# Reshaping a nanobody against a MIF4G domain protein

The target was a MIF4G domain-containing protein from Rhabditida.

Target sequence: MSSISQYFDCRDRLRADHFRMWISFLSFVADLYANIGGGKDGELVNFVFQVFDYLLRAPILETLKIEELESLISALLSVGYDLERECPDQLALLKDLIRDAFIDVSEPWARKMILLLLELGASGWKLPAEANEYYFQQTTN

Starting nanobody, numbered sequentially: QVQLQESGGGLVQAGGSLRLSCAASGSISSNYYTTWYRQAPGKQREWVATMNDAGLTSYASSVEGRFTLSRDNAKNTVYLQMNSLKPEDTAVYYCNLKVGSVKYWGQGTQVTVSS

Modelled complex:
């Protein structure tokens, strides 16, 4: 886990100067948790929550990129059920963070995507039917 | 279909080194993960290390600093360089490739570290 810690410690620089690697890192943290669980002491789970905490608080909240919100949505689709089962108290705090971010964010497009994060928590970590149809229609490759 | 072949296992003295290979045959799209697991007799399978297609890596604490992942894209092969081997590293090592939601497994390669 120390390599993930090293990447996370450099998050501001990665985000600013190496954005493709930053997006790859966001996916890596969630996908690793999905594959191996939270680790022995919950280390990996804590990084998942720290990623959300970093992105959904000021000042980063006001500069979010669509790819970052897409990564968060993808993460909860992949591991939201596991997080709820393994870390219900931390997930409850995350839901509060998402709600606060929804209230605080200025950009309408970001507010709409953050609303989808809230809806995932209410819907058992599944996309609404219309969003599934949209992704289903666009998917090739 | 993708098929995986692990190789490079064997018998080595404690303190020695081995390099495992995980070679993929077939077509692999981007957005894939290569993971090494190991399983000693009578024990549960243990995660060892993971590399994504961008080259990000993570290691189990028991092997960090001793094991290194690398990749040769021309050969579709991921390597696990294992240095400073200990008897507790003795296990069958399995390569797993995840492409999207699909997982592929190799048959495993035996690593035995004598004291």
């Amino acid at each position: 886990m120390s390599s993930i810690s090293q990447y996370f410690d450099c998050r501001d620089r990665l985000r600013a100067d190496h954005f493709r690697m930053w997006i790859s890192f966001l996916s890596f943290v969630a996908d690793l948790y999905a594959n191996i669980g939270g680790g022995k002491d919950g280390e990996l789970v804590n990084f998942v929550f720290q990623v959300f905490d970093y992105l959904l608080r000021a000042p980063i909240l006001e500069t979010l990129k669509i790819e970052e919100l897409e990564s968060l949505i993808s993460a909860l689709l992949s591991v939201g059920y596991d997080l709820e089962r393994e870390c219900p108290d931390q997930l409850a705090l995350l839901k509060d963070l998402i709600r606060d971010a929804f209230i605080d964010v200025s950009e309408p497009w970001a507010r709409k995507m953050i609303l989808l994060l809230l809806e995932l928590g209410a819907s058992g970590w599944k996309l609404p039917a219309e969003a599934n149809e949209y992704y289903f229609q666009q998917t090739t490759n | 279909q993708v098929q995986l072949q692990e190789s490079g296992g064997g018998l080595v003295q404690a303190g020695g080194s081995l390099r495992l290979s995980c070679a993929a045959s077939g077509s692999i799209s981007s957005n894939y993960y290569t993971t090494w697991y190991r399983q000693a007799p009578g024990k549960q399978r243990e995660w060892v290390a993971t590399m994504n297609d961008a080259g990000l890596t993570s290691y189990a604490s028991s092997v960090e600093g001793r094991f290194t992942l690398s990749r040769d894209n021309a050969k579709n092969t991921v390597y696990l360089q294992m240095n400073s081997l200990k008897p507790e590293d003795t296990a069958v090592y399995y390569c797993n490739l995840k492409v999207g939601s699909v997982k592929y497994w190799g048959q495993g390669t035996q690593v035995t570290v004598s004291s």

Every structure and binding outcome here was predicted by computation rather than measured.

## Round 1

The nanobody's Ser58 to Ala, in CDR2, was predicted to stabilize binding. Both side chains rested against the target's Ile4 and Phe28, so shedding a hydroxyl probably suited this greasy spot. The variant became the working design.

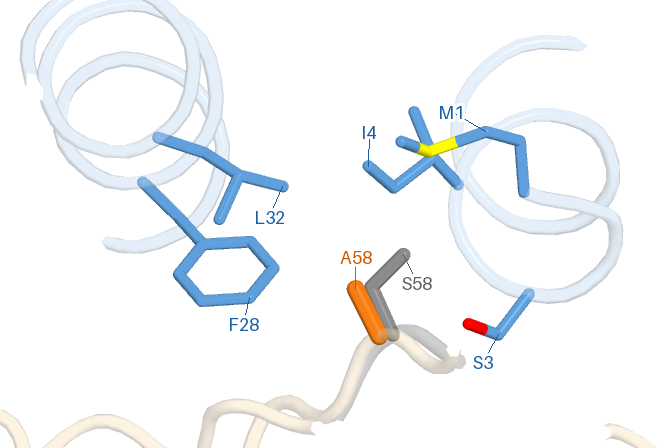
Ser58 to Ala near the target's Ile4 and Phe28, with the old side chain gray, the new one orange and target residues blue. Each close-up shows one of several predicted models, with close polar atoms joined by dashes; the text goes by what most predictions agree on, which may be fewer bonds.

## Round 2

Asn52 to Leu (CDR2) with Ser101 to Ala (CDR3) was expected to weaken binding sharply. Leucine still touched the target's Ser24 and Phe28 but could not supply asparagine's hydrogen bond to Ser24, and the pose shifted. Position 101 had no steady contact either way, making Leu52 the likelier cause.

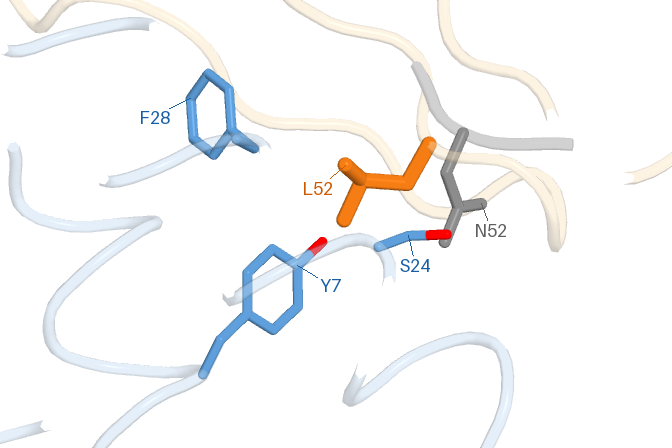
Asn52 to Leu near the target's Ser24 and Phe28, with the old binder overlaid on the new pose.

## Round 3

Introduced into the working design, Tyr33 to Trp (CDR1) and Leu56 to Phe (CDR2) produced a large predicted loss in binding. Tryptophan lost tyrosine's hydrogen bond to the target's Asp31. Phenylalanine kept leucine's target partners: Tyr7, Met21, Ser24, Phe25 and Phe28. The nanobody's Lys98 gained a salt bridge to Asp31, but its Tyr59 lost a backbone hydrogen bond to the target's Met1. Either larger ring may have disturbed the fit.

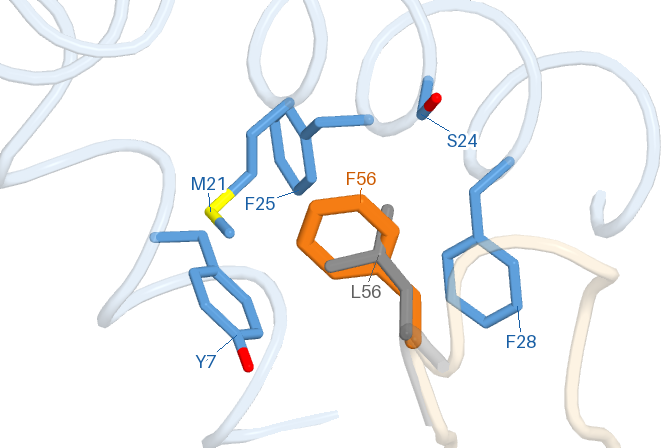
Leu56 to Phe among the target's Tyr7, Met21, Ser24, Phe25 and Phe28.

## Round 4

Asn31 to Lys (CDR1), Ala58 to Leu and Val99 to Ile (CDR3) meant a probable severe impairment. No reliable pose emerged. Of the three original residues, only Ala58 had steadily touched the target, so leucine may have been too bulky beside its Ile4 and Phe28.

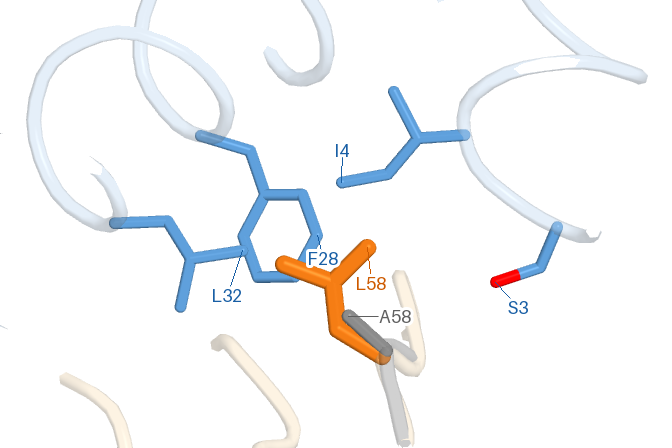
Ala58 to Leu, overlaid on the earlier pose near the target's Ile4 and Phe28.

## Round 5

With Val102 to Leu, in CDR3, computed binding was about level with the working design. Neither side chain held a lasting target contact, and the replacement was dropped.

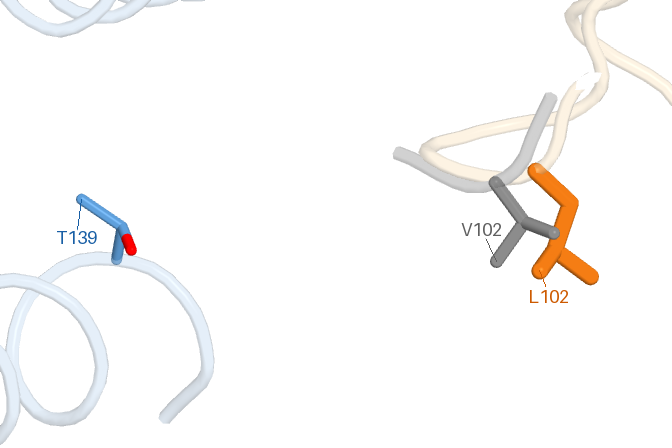
Val102 to Leu, shown with the target's Thr139.

## Round 6

The verdict on Asn31 to Arg with Lys103 to Asp (CDR3) was a predicted gain in binding. Where asparagine had no steady contact, the longer arginine reached the target's Ser27 and formed a hydrogen bond, a plausible source of the gain. Lys103 had only grazed the target's Asn35, and aspartate found no regular partner. Both replacements joined the working design.

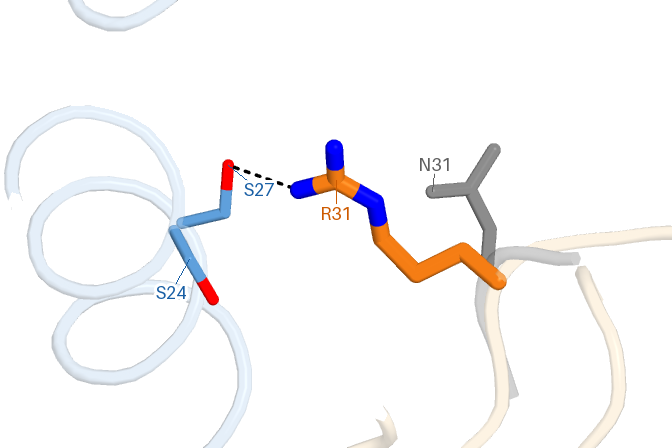
Asn31 to Arg beside the target's Ser24 and Ser27.

## Round 7

Thr50 to Asp and Ala54 to Val, both in CDR2, were expected to weaken binding greatly. The complex could not be modelled with confidence. Thr50 had lain against the target's Leu32, and Ala54 against its Met21. Burying a charge beside Leu32 could be costly, though valine may have contributed.

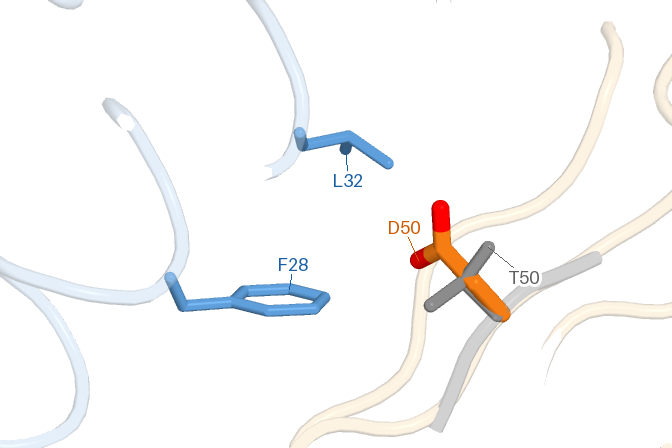
Thr50 to Asp, overlaid on the earlier pose near the target's Phe28 and Leu32.

## Round 8

Introducing Thr50 to Pro and Asn52 to Tyr produced a steep drop in predicted binding, with no dependable pose. Proline could have distorted the strand facing the target's Leu32, while tyrosine may have overfilled the space by its Ser24 and Phe28.

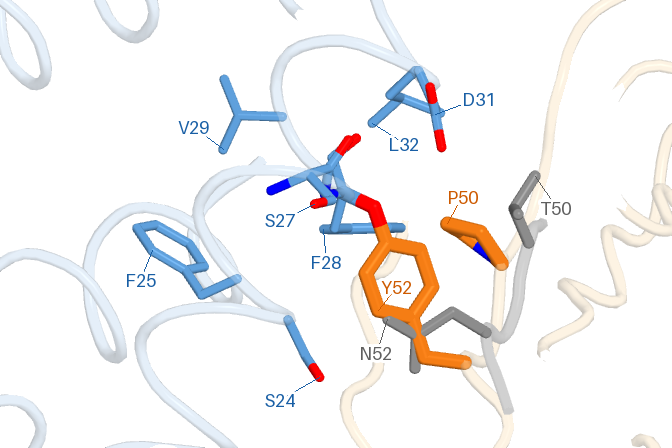
Thr50 to Pro and Asn52 to Tyr near the target's Ser24, Phe28 and Leu32.

## Round 9

Leu56 to Arg was a probable major setback for binding. The nanobody adopted a different pose, with arginine touching the target's Ala92 and Leu93 and forming a salt bridge to its Asp96. Leucine's largely hydrophobic site around the target's Tyr7, Met21, Phe25 and Phe28 apparently could not accommodate a long, charged side chain.

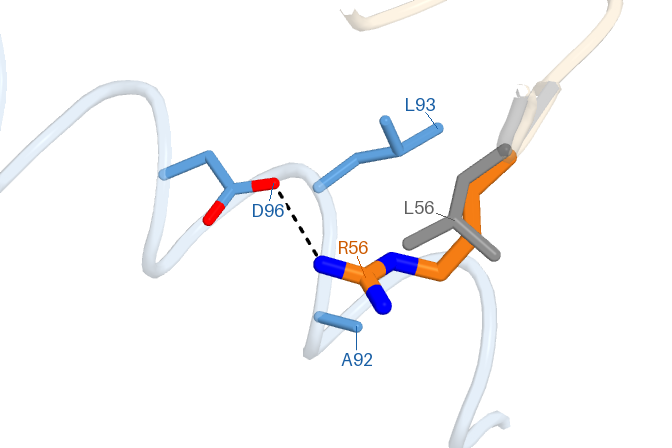
Leu56 to Arg by the target's Ala92, Leu93 and Asp96, with the old binder overlaid on the new pose.

## Round 10

Computed binding for Thr35 to Ser (CDR1) with Thr50 to His fell far below the working design. The placement was again uncertain. Thr35 had no steady target contact, so suspicion fell on the bulky, polar histidine beside the target's Leu32.

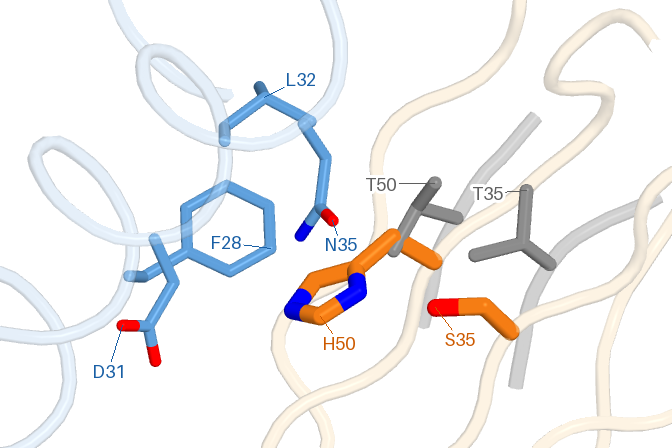
Thr35 to Ser and Thr50 to His near the target's Phe28, Asp31, Leu32 and Asn35.

## Round 11

Tyr59 to Thr, in CDR2, was judged roughly neutral for predicted binding. Tyrosine had only brushed the target's Met1 in the working design, while threonine bonded to it backbone to backbone, which requires no particular side chain. The replacement was not kept.

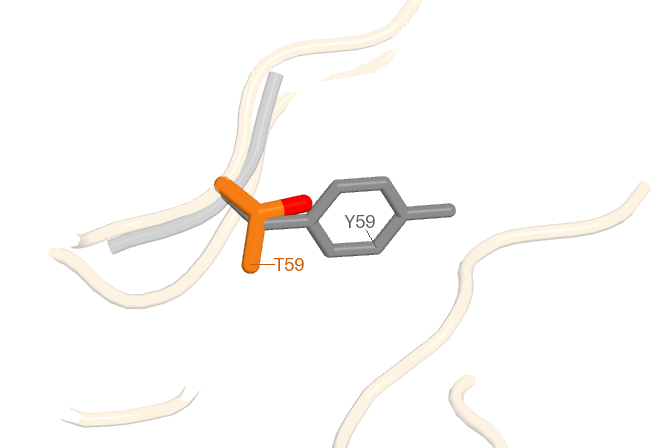
Tyr59 to Thr, with no target residue close enough to draw.

## Round 12

Ser101 to Pro with Asp103 to Lys was expected to weaken binding. Position 101 still lacked a steady contact, and the restored lysine merely skimmed the target's Asn35. The contacts did not explain the loss.

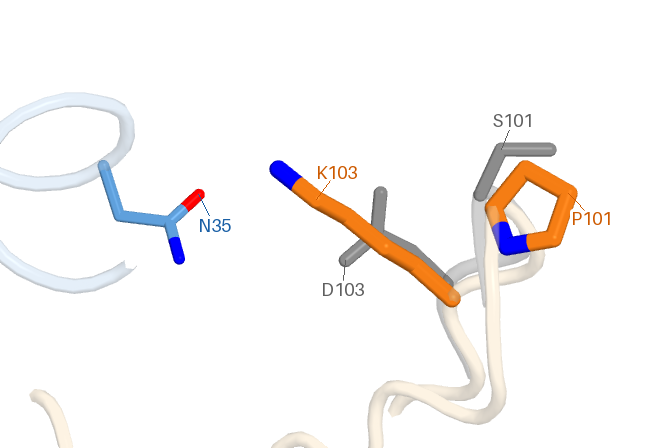
Ser101 to Pro and Asp103 to Lys, shown with the target's Asn35.

## Round 13

In the working design, Arg31 to Gln and Thr57 to Gly (CDR2) produced a predicted loss in binding. Glutamine gave up the hydrogen bond to the target's Ser27, consistent with arginine having helped. Glycine preserved threonine's backbone hydrogen bond to the target's Ser3 but may have loosened the loop.

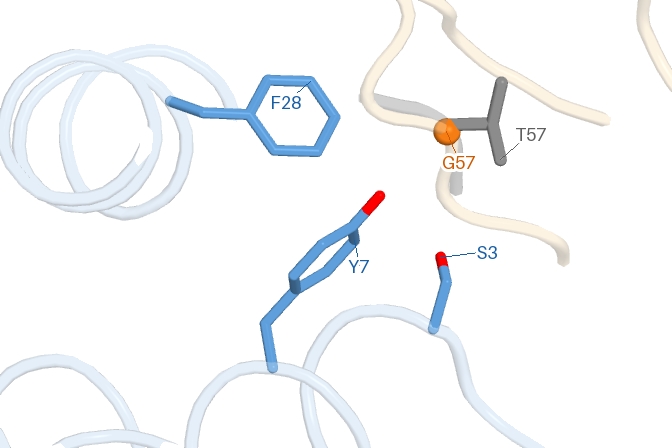
Thr57 to Gly near the target's Ser3, Tyr7 and Phe28.

## Round 14

Ala54 to Asp, Tyr59 to Asp and Ser101 to Arg made a probable improvement. Asp54 kept alanine's contact with the target's Met21 and added a salt bridge to its Arg20 and a hydrogen bond to its Ser24. Asp59 bonded backbone to backbone with the target's Met1, although the nanobody's Glu64 lost hydrogen bonds to the backbone of Met1 and Ser2. Arg101 found no steady partner. The new charge pair seemed the likeliest explanation, but was not tested alone. All three replacements were carried forward.

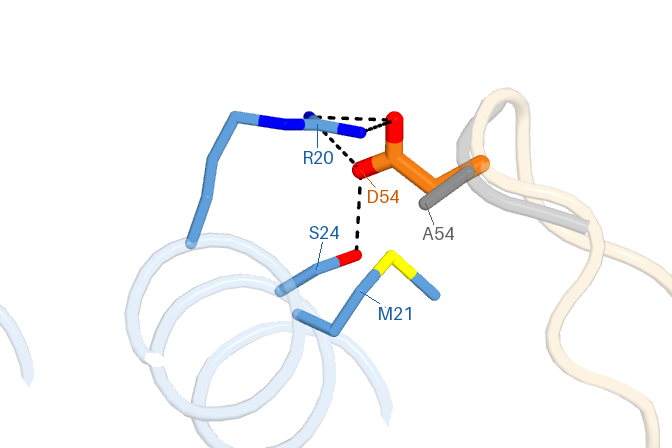
Ala54 to Asp beside the target's Arg20, Met21 and Ser24.

## Round 15

Against the working design, Tyr33 to Gln was computed to bind far more weakly. Glutamine kept the hydrogen bond to the target's Asp31 but lost the ring's packing against Asp31 and Phe28. The pose shifted, and the nanobody's Asn52 lost its bond to the target's Ser24. Since tryptophan had packed without bonding, this position seemed to need both abilities.

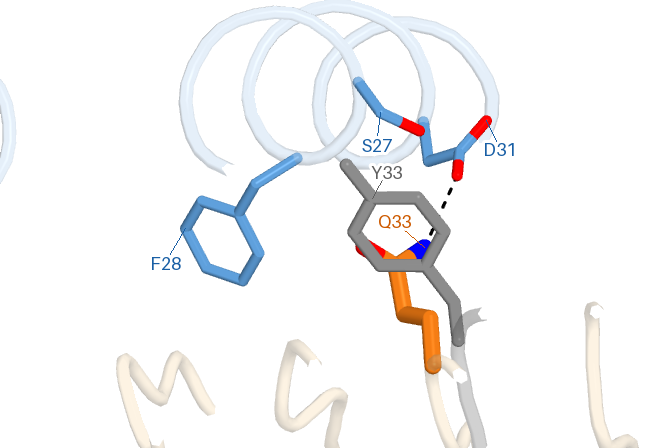
Tyr33 to Gln near the target's Phe28 and Asp31, with the old binder overlaid on the new pose.

## Round 16

Asn52 to His was predicted to be strongly destabilizing for binding, and gave no trustworthy pose. Histidine can form hydrogen bonds, but its ring probably could not reproduce asparagine's compact fit against the target's Ser24 and Phe28.

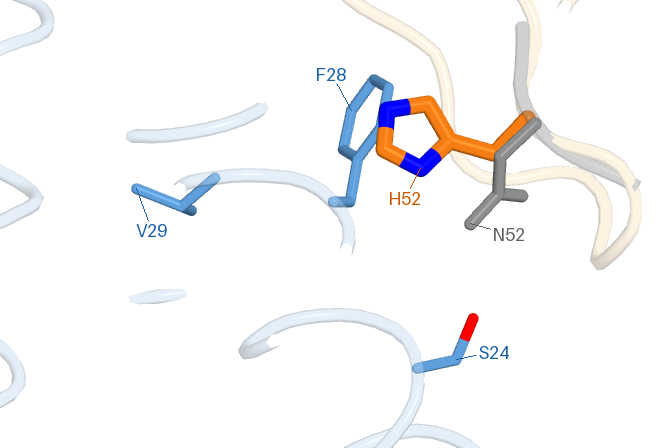
Asn52 to His, overlaid on the earlier pose near the target's Ser24 and Phe28.

## Round 17

Arg31 to Tyr, Thr50 to Ala and Asp54 to Gln were expected to weaken binding substantially. Gln54 still touched the target's Met21 and Ser24 but lost the Arg20 salt bridge and Ser24 hydrogen bond. Ala50 met the target's Phe28 instead of Leu32. Arg31's contacts had by then become faint, and Tyr31 made no steady ones. The nanobody's Tyr33 also lost its bond to the target's Asp31, so several losses may have added up.

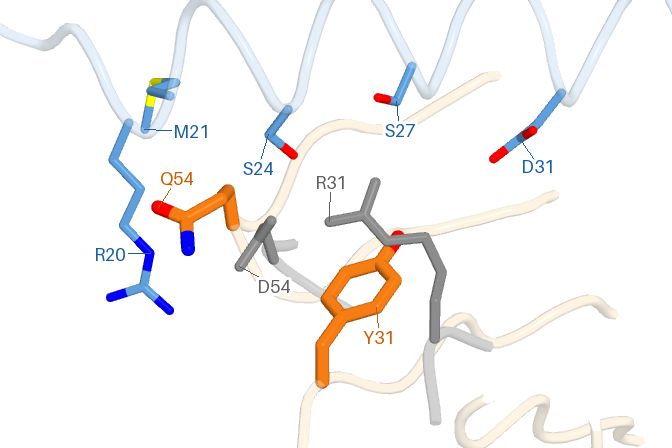
Arg31 to Tyr and Asp54 to Gln near the target's Arg20, Met21, Ser24, Ser27 and Asp31.

## What this target wants

The best design came from round 14 and carried Arg31, Asp54, Ala58, Asp59, Arg101 and Asp103. It was predicted to bind far better than the start, with a confidently modelled interface.

Final nanobody: QVQLQESGGGLVQAGGSLRLSCAASGSISSRYYTTWYRQAPGKQREWVATMNDDGLTADASSVEGRFTLSRDNAKNTVYLQMNSLKPEDTAVYYCNLKVGRVDYWGQGTQVTVSS

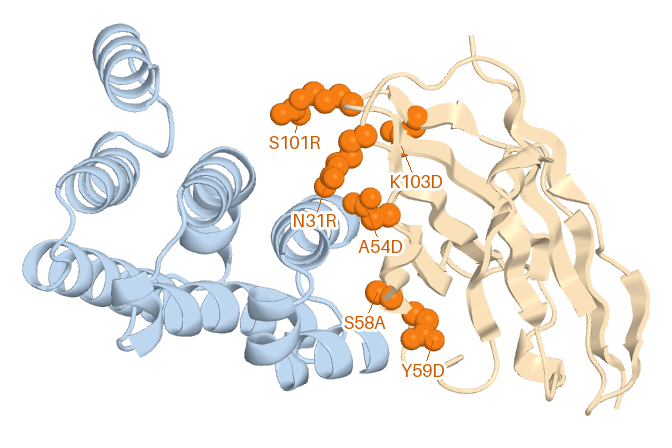
The final complex, with the target pale blue, the nanobody pale orange and side chains that differ from the start as orange spheres.

The predictions favored a close nonpolar fit around the target's Phe28, carried largely by CDR2. On the nanobody, that meant leucine at 56, a small alanine at 58, and Thr50 and the untested framework residue Trp47 against the target's Leu32.

They also favored well-placed polar partners: the nanobody's Tyr33 packing on the target's Phe28 and bonding to its Asp31, Asn52 bonding to its Ser24, and probably an acid at 54 facing its Arg20. The nanobody's backbone at 59 and its Glu64 held the target's N-terminus. Arg31 may have helped, while the CDR3 replacements made no steady contacts.

The changes to avoid, by these predictions, were charge at 56, loss of the ring at 33 and larger side chains at 52. Added bulk at 33, 56 or 58 and every replacement of Thr50 also fared poorly, though only in combination with other changes.